Antibody Fv design against small ribosomal subunit protein uS9

The starting design is an antibody Fv with no reliably predicted placement on its target, small ribosomal subunit protein uS9. All structures and binding outcomes here come from computation, and none is measured.

Target: MPNRLIQTVGRRKEAIVRVRLVPGTGKFTLNGKTLEEYFPNKVHQQLIKEPLVTVERTEMFDVIATLVGGGISGQAGALRLGIARALIVFEIDDRPALKKAGFLTRDPRAKERKKYGLKKARKAPQYSKR

Starting design: VH: QVQLQESGPGLVKPSETLSLTCTVSGFSIRKYQLHWVRQAPGKGLEWLGVILYNIFTDYNTPFTSRLTISVDTSKNQFSLKLSSVTAADTAVYYCARVGNQTIGHWGQGTLVTVSS VL: EIVLTQSPDFQSVTPKEKVTITCRASQSVGNDLHWYQQKPDQSPKLLIKHVSESLSGIPSRFSGSGSGTDFTLTINSLEAEDAATYYCQQDDKRPLTFGQGTKLEIK

This is the structural model for those sequences.
């Protein structure tokens, strides 16, 4: 039985995650640990699954990943990106939904940083309250 | 609502090919592992094989030379063909789908009798 | 191939009693062990998945335990509607295999 190998990389901040999708039932192996062992925080677990849920493929693949660098939150974001990219390698028609949901963006846009970071000195303008 | 329904001839002659179709509704057949399982009268459950469309197919060892599982996505159906049947192939045949990492959705089953 | 051996093969039981069915695997299946109920002329129905996980719509009197090679399905207070054949099943390794079944009847 040939196994179709799908490998991608996701990056966020200093985190680097290499993702393999193999035929399976939705199990995760992350540096040799389960999803719940590696990411005990349920918010991270849900964020990581979001691409699979969005394209309705939660029960088609097992996810095998190696994660290095960064903190736990950065690694969760990097893993989500890597999974989203792997889903596109498997099926290009999934890309519009994944892009609309924002799973293909590694880093906020530079305009966001510009609006936010340089405000300010003395003036304080403001940053208006939000 | 997830539904699976087996169909096909109830009687097949020895040495011929048993052919069954599972018609599904309520889900995309391309996105789930789909299984065939059989049960000889008065006996236990026997796994026959699995297909995940366009990714893999796998068969239980005794059936590797005789069994074919395939998908017709345009009809939302998947099928089983078992060649060179004998009386030992008489059974109720079930199609099934994985849900929540286990086989959780089953058809009602169809009896196929192999007899001269 | 992983062989699952259930015990007992058959049991006649009184309503309200506790029933225990065991399943032993020929090699470790981790937590990839599931339980099904099958009533006459019906398809199997998933009762418990991954050893002990409850399912919506399944009465709480059904519970599962165990790990590795030794597993147990428990019915804490048997109801008449529980008369059926019970199967354990593993999907740790292909081929997927089922136990031989345990038939429960009501006295």
């Amino acid at each position: 039985m040939p196994n179709r190998l799908i490998q991608t990389v996701g990056r966020r901040k200093e985190a680097i995650v290499r993702v393999r999708l193999v035929p399976g039932t939705g199990k995760f192996t992350l540096n040799g640990k389960t999803l719940e062992e590696y990411f005990p925080n349920k918010v991270h677990q849900q964020l990581i699954k979001e691409p699979l849920v969005t394209v309705e493929r939660t029960e088609m693949f097992d996810v095998i990943a190696t994660l290095v660098g960064g903190g736990i939150s950065g690694q969760a974001g990097a893993l989500r990106l890597g999974i989203a990219r792997a889903l596109i390698v498997f099926e290009i028609d999934d890309r519009p939904a994944l892009k609309k949901a924002g799973f293909l963006t590694r880093d906020p846009r530079a305009k966001e940083r510009k609006k936010y970071g340089l405000k300010k000195a003395r003036k304080a303008p403001q940053y208006s309250k939000r | 609502q997830v539904q699976l329904q087996e169909s096909g001839p109830g009687l097949v002659k020895p040495s011929e090919t048993l052919s069954l179709t599972c018609t599904v509704s309520g889900f995309s057949i391309r996105k789930y592992q789909l299984h065939w399982v059989r049960q000889a009268p008065g006996k236990g459950l026997e796994w026959l094989g699995v297909i995940l469309y366009n990714i893999f197919t796998d068969y239980n060892t005794p059936f590797t030379s005789r069994l074919t599982i395939s998908v017709d996505t345009s009809k939302n159906q998947f099928s089983l063909k078992l060649s060179s049947v004998t009386a030992a192939d008489t059974a109720v045949y079930y199609c099934a789908r994985v849900g929540n990492q286990t086989i959780g959705h089953w058809g009602q089953g169809t009896l196929v009798t192999v007899s001269s | 191939e992983i062989v699952l051996t259930q015990s007992p093969d058959f049991q006649s039981v009184t309503p309200k009693e506790k029933v225990t069915i065991t399943c032993r695997a020929s090699q470790s299946v981790g937590n990839d062990l599931h339980w099904y109920q099958q009533k006459p002329d019906q398809s199997p129905k998933l009762l418990i998945k991954h050893v002990s996980e409850s399912l919506s719509g399944i009465p709480s009197r059904f519970s599962g335990s165990g790990s590795g090679t030794d597993f147990t399905l428990t019915i804490n207070s048997l109801e008449a509607e529980d008369a059926a054949t019970y199967y354990c099943q593993q999907d740790d390794k292909r081929p997927l295999t089922f136990g031989q079944g345990t038939k429960l009847e009501i006295k």

Binder residues are marked VH or VL, and numbering runs sequentially along each chain. Each mutant is built from and compared with the reference, the best design so far.

1. VH Y32H in CDR-H1 and VH Y53N in CDR-H2 are together predicted to be advantageous. With two tyrosines replaced by smaller polar residues, the Fv takes a defined position. VH H32 only grazes target E59 and VH N53 has no consistent partner, so their contacts do not explain the gain. This mutant becomes the reference.

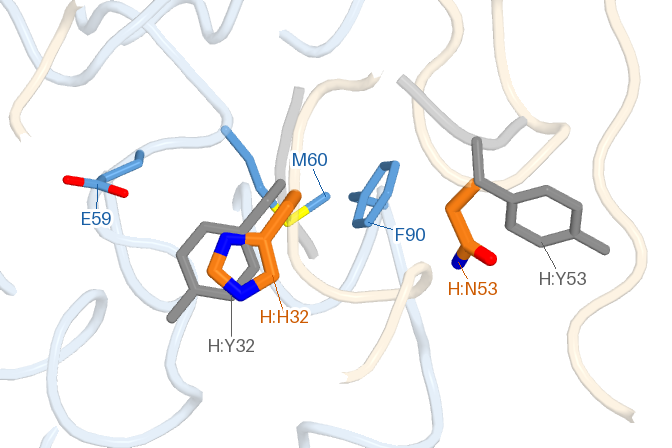
VH Y32H and Y53N near target E59, M60 and F90, with old side chains gray, new ones orange and target residues blue. Throughout, dashed lines are the polar contacts of just the one model drawn; the discussion ignores those that don't recur across predictions.

2. Combining VH F56L (CDR-H2), VH N100D (CDR-H3) and VL R94L (CDR-L3) is predicted to be severely damaging. In the reference, VH F56 rests on target P23 and the VH N100 backbone hydrogen-bonds to target E59. The mutant has no dependable placement. Aspartate may be repelled by that glutamate, but no edit is isolated.

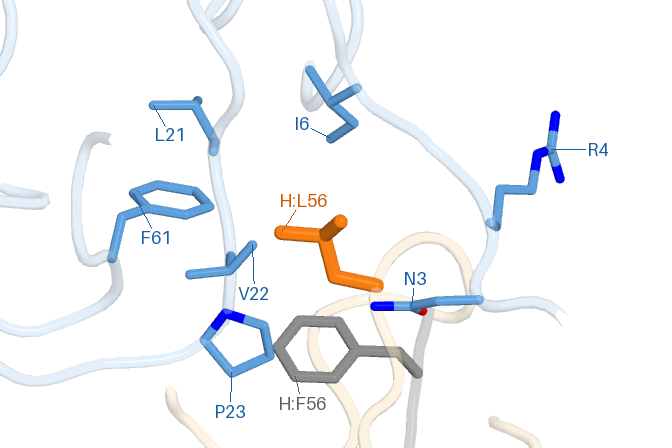
VH F56L among target I6, V22, P23 and F61.

3. VH F56M, VH Q101R (CDR-H3) and VL R94L are predicted to be advantageous as a set. Where phenylalanine meets only target P23, VH M56 lies against target I6, V22, P23, F61 and F90, suggesting that a flexible nonpolar chain fits this hydrophobic patch. VL L94 also reaches target P23, whereas the arginine has no stable contact. VH R101 hydrogen-bonds to the backbone of target T25 instead of G26 and leans on target E59.

Elsewhere, VH R30 gains bonds to target R57 and D93, and VH Q33 to the target M60 backbone, while losses include the salt bridge from VL D91 to target K27. All three edits carry forward and share the credit.

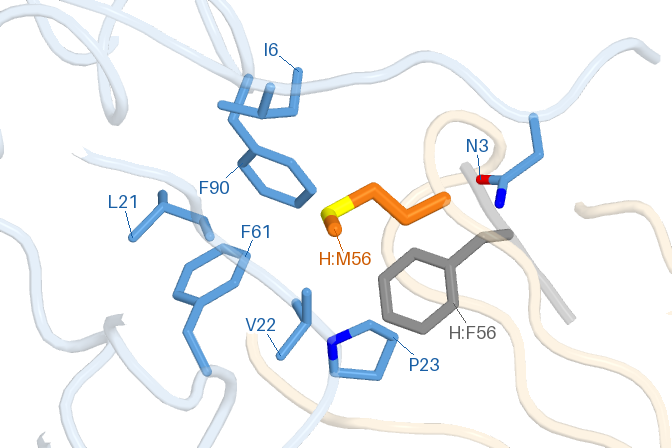
VH F56M with target I6, V22, P23, F61 and F90.

4. The prediction for VH L52N, M56F and R101Q is severely damaging. VH L52 in CDR-H2 normally nestles against target P23, M60, F61 and F90, and the mutant cannot be reliably placed. Polar asparagine probably suits that surface poorly, although the two reversions may contribute.

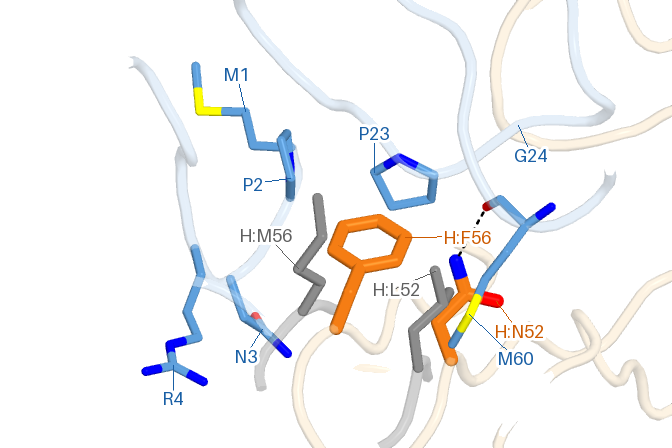
VH M56F and L52N near target N3, P23 and M60.

5. VH M56H with VL D32M (CDR-L1) is predicted to be highly damaging. The pair puts a polar ring at the hydrophobic patch and removes the salt bridge between VL D32 and target K27. Either change could explain why no clear binding position remains.

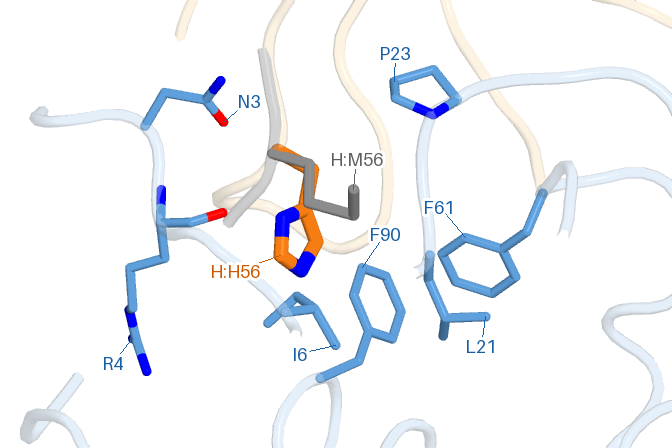
VH M56H, laid onto the reference pose, beside target I6, P23, F61 and F90.

6. VH H32L, VH R101N and VL D32L are predicted to be tolerated, with essentially no net change. VH position 32 still skims target M60. VH N101 lacks arginine's bond to target T25 but bonds through its backbone to target E59. VL L32 gives up the salt bridge to target K27, perhaps offset by a new one between VH K31 and target D94. The reference stays.

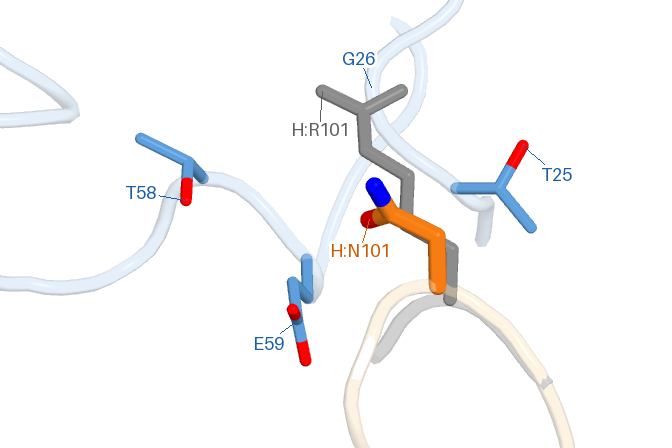
VH R101N with target T25, G26 and E59.

7. Together, VH N54K, M56F and N100D are predicted to be strongly damaging. No convincing complex emerges. VH N54 only brushes target M1 in the reference, so the likelier causes are losing methionine's broad packing or, as in mutant 2, placing an acid near target E59.

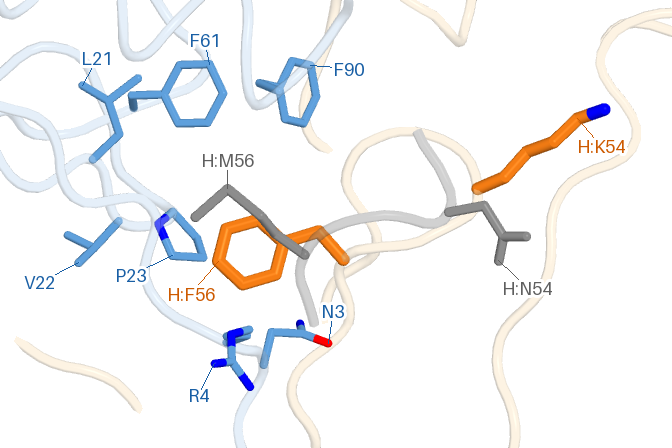
VH M56F and N54K near target N3, R4, P23 and F90.

8. On its own, VH R30Q in CDR-H1 is predicted to be severely damaging. The backbone hydrogen bond to target R57 survives, but neutral glutamine loses the salt bridges to target E91 and D93. That charge pairing appears important in this reference, though it need not be in every sequence context.

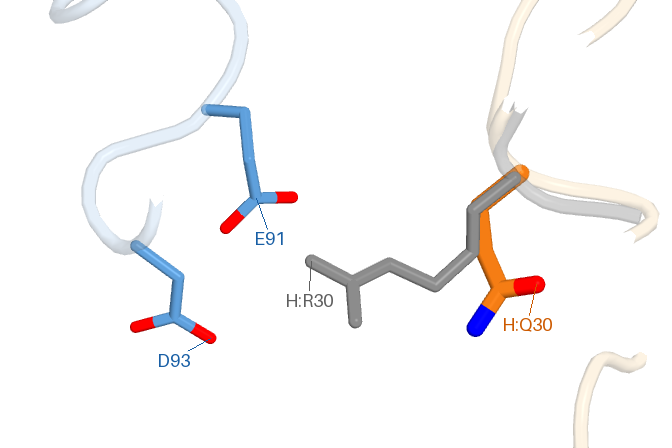
VH R30Q beside target E91 and D93.

9. VH Q33L, also in CDR-H1, is predicted to be highly damaging. Glutamine hydrogen-bonds to the backbones of target G24 and M60 and lies against the latter. Leucine's side chain cannot make those bonds, which plausibly explains why the Fv loses its defined position.

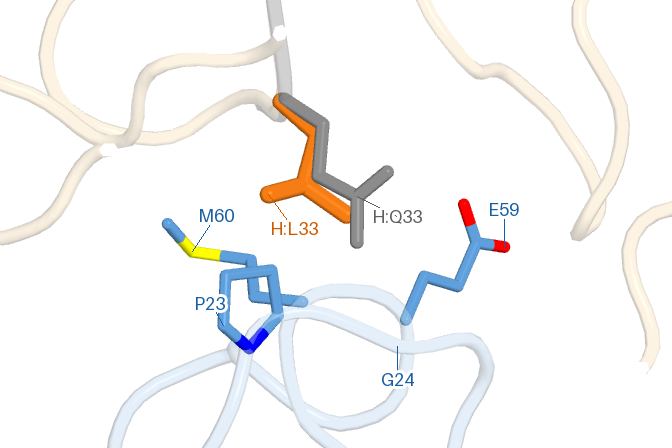
VH Q33L, laid onto the reference pose, near target G24 and M60.

10. The mutant carrying VH K31T, VH N53Y and VL D91E is predicted to be damaging. VH T31 loses lysine's hydrogen bond to the target V55 backbone, though it also removes a positive charge near target R57. VH Y53 trades asparagine's packing against target F90 for a glancing contact with target E91. VL position 91 stays marginal. The thinner VH contacts may account for the decline.

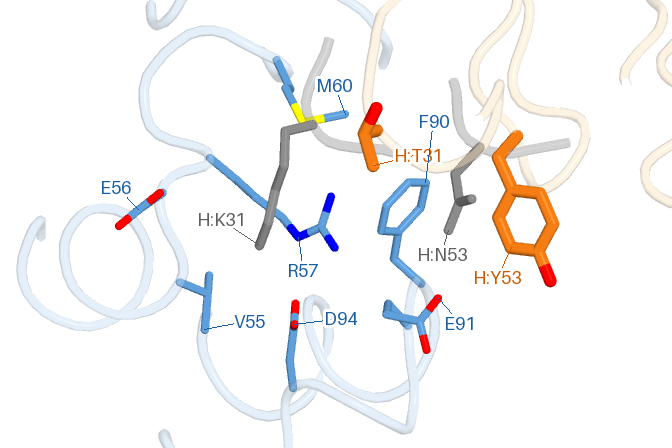
VH K31T and N53Y with target V55, R57, F90 and E91.

11. For VH K31Y, L52S and T57Q, the predicted effect is strongly damaging. The original residues bond to target V55, cover the hydrophobic patch and bond to target N3, respectively. The mutant has no trustworthy placement. As in mutant 4, a polar replacement for VH L52 is a reasonable but unproven cause.

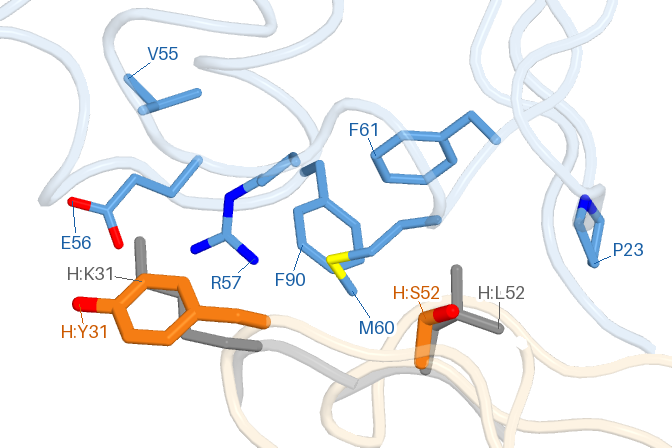
VH L52S and K31Y among target P23, V55, M60 and F90.

12. Pairing VH V50M with VH M56E is predicted to be severely damaging. VH V50 makes only light contact with target P23, whereas VH M56 sits in the hydrophobic patch. The cost of burying glutamate there may be why no settled complex appears.

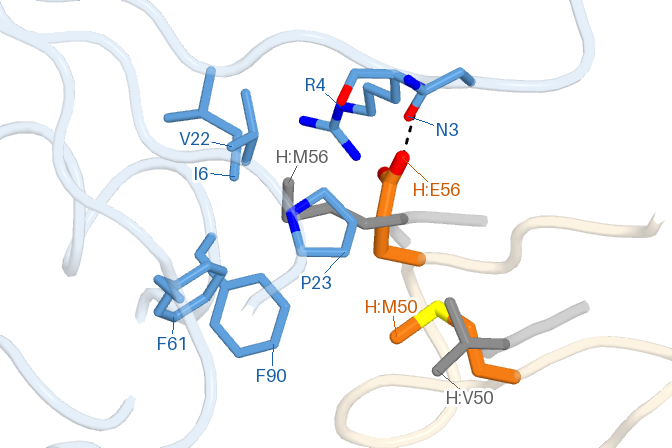
VH M56E and V50M near target I6, P23, F61 and F90.

13. VH T57G in CDR-H2 is predicted to be advantageous by itself. Threonine's backbone already bonds to target N3, and with glycine the bond runs backbone to backbone. VH I51, M56 and D58 gain packing against target P2, L5 and R4, respectively. Glycine's small size and flexibility probably let the loop lie closer to the target's N-terminus. This mutant becomes the reference.

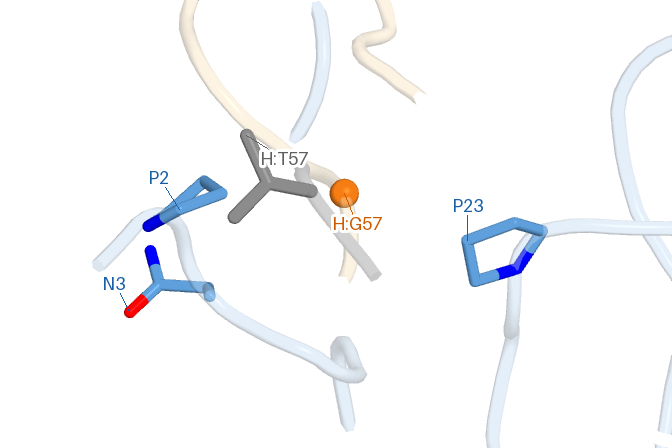
VH T57G with target P2, N3 and P23.

14. VH R30S, M56F and N100S are predicted to be tolerated, about level with the reference, which is kept. Both serines retain their backbone bonds, but VH S30 loses the salt bridges to target E91 and D93. VH F56 covers a smaller patch, target N3, I6 and F90. VH I55 leaves target F90, while VH N53 gains a bond to its backbone. The contacts do not clearly explain the contrast with mutant 8.

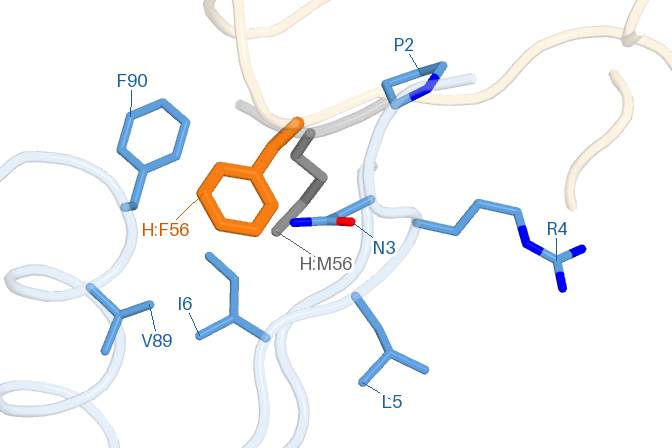
VH M56F beside target N3, I6 and F90.

15. The combination of VH N54P, VH I55M and VL V51A (CDR-L2) is predicted to be advantageous. Neither VH position 54 nor VL position 51 consistently touches the target, before or after. VH M55 keeps the backbone pairing with target N3 but lacks isoleucine's contact with target F90. VH N53 gains a bond to the target F90 backbone, while VH I51 and M56 lose target P2 and L21, respectively. Proline may steady the loop, but the contacts leave the gain unexplained. These edits are kept.

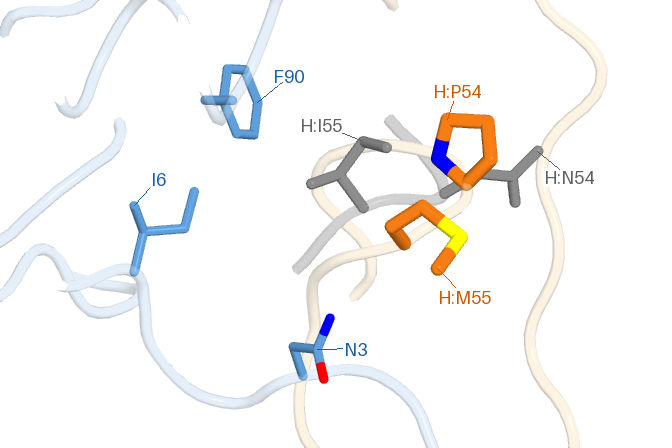
VH I55M and N54P near target N3, I6 and F90.

Mutant 15 is the best design overall, predicted to be far better than the start and to form a well-defined interface. It carries VH Y32H, Y53N, N54P, I55M, F56M, T57G and Q101R, with VL V51A and R94L.

Final design: VH: QVQLQESGPGLVKPSETLSLTCTVSGFSIRKHQLHWVRQAPGKGLEWLGVILNPMMGDYNTPFTSRLTISVDTSKNQFSLKLSSVTAADTAVYYCARVGNRTIGHWGQGTLVTVSS VL: EIVLTQSPDFQSVTPKEKVTITCRASQSVGNDLHWYQQKPDQSPKLLIKHASESLSGIPSRFSGSGSGTDFTLTINSLEAEDAATYYCQQDDKLPLTFGQGTKLEIK

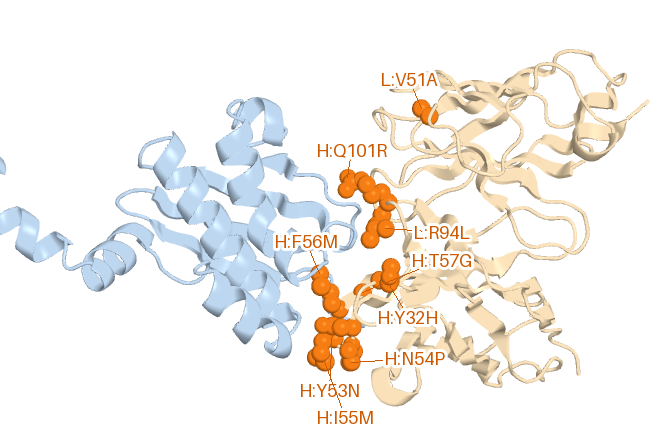
The final complex, with the target pale blue, the binder pale orange and side chains that differ from the start as orange spheres.

The predictions favor an interface centered on CDR-H2. Nonpolar VH L52 and M56 cover the patch around target P23, F61 and F90, with VL L94 at its edge. The backbones of VH positions 55 and 57 pair with target N3, and glycine is preferred to threonine at the latter.

Around this core, they favor VH Q33 for bonds to the target backbone and VH R30 facing target E91 and D93. CDR-H3 backbone bonds hold target E59, and acidic VL D32 and D92 meet target K27. VH R30, VH M56 and VL D32 are each replaceable in certain combinations. The predictions argue against VH Q33L or R30Q alone and, on the weaker evidence of combined edits, against polar or charged residues at VH positions 52 and 56 and aspartate at VH position 100.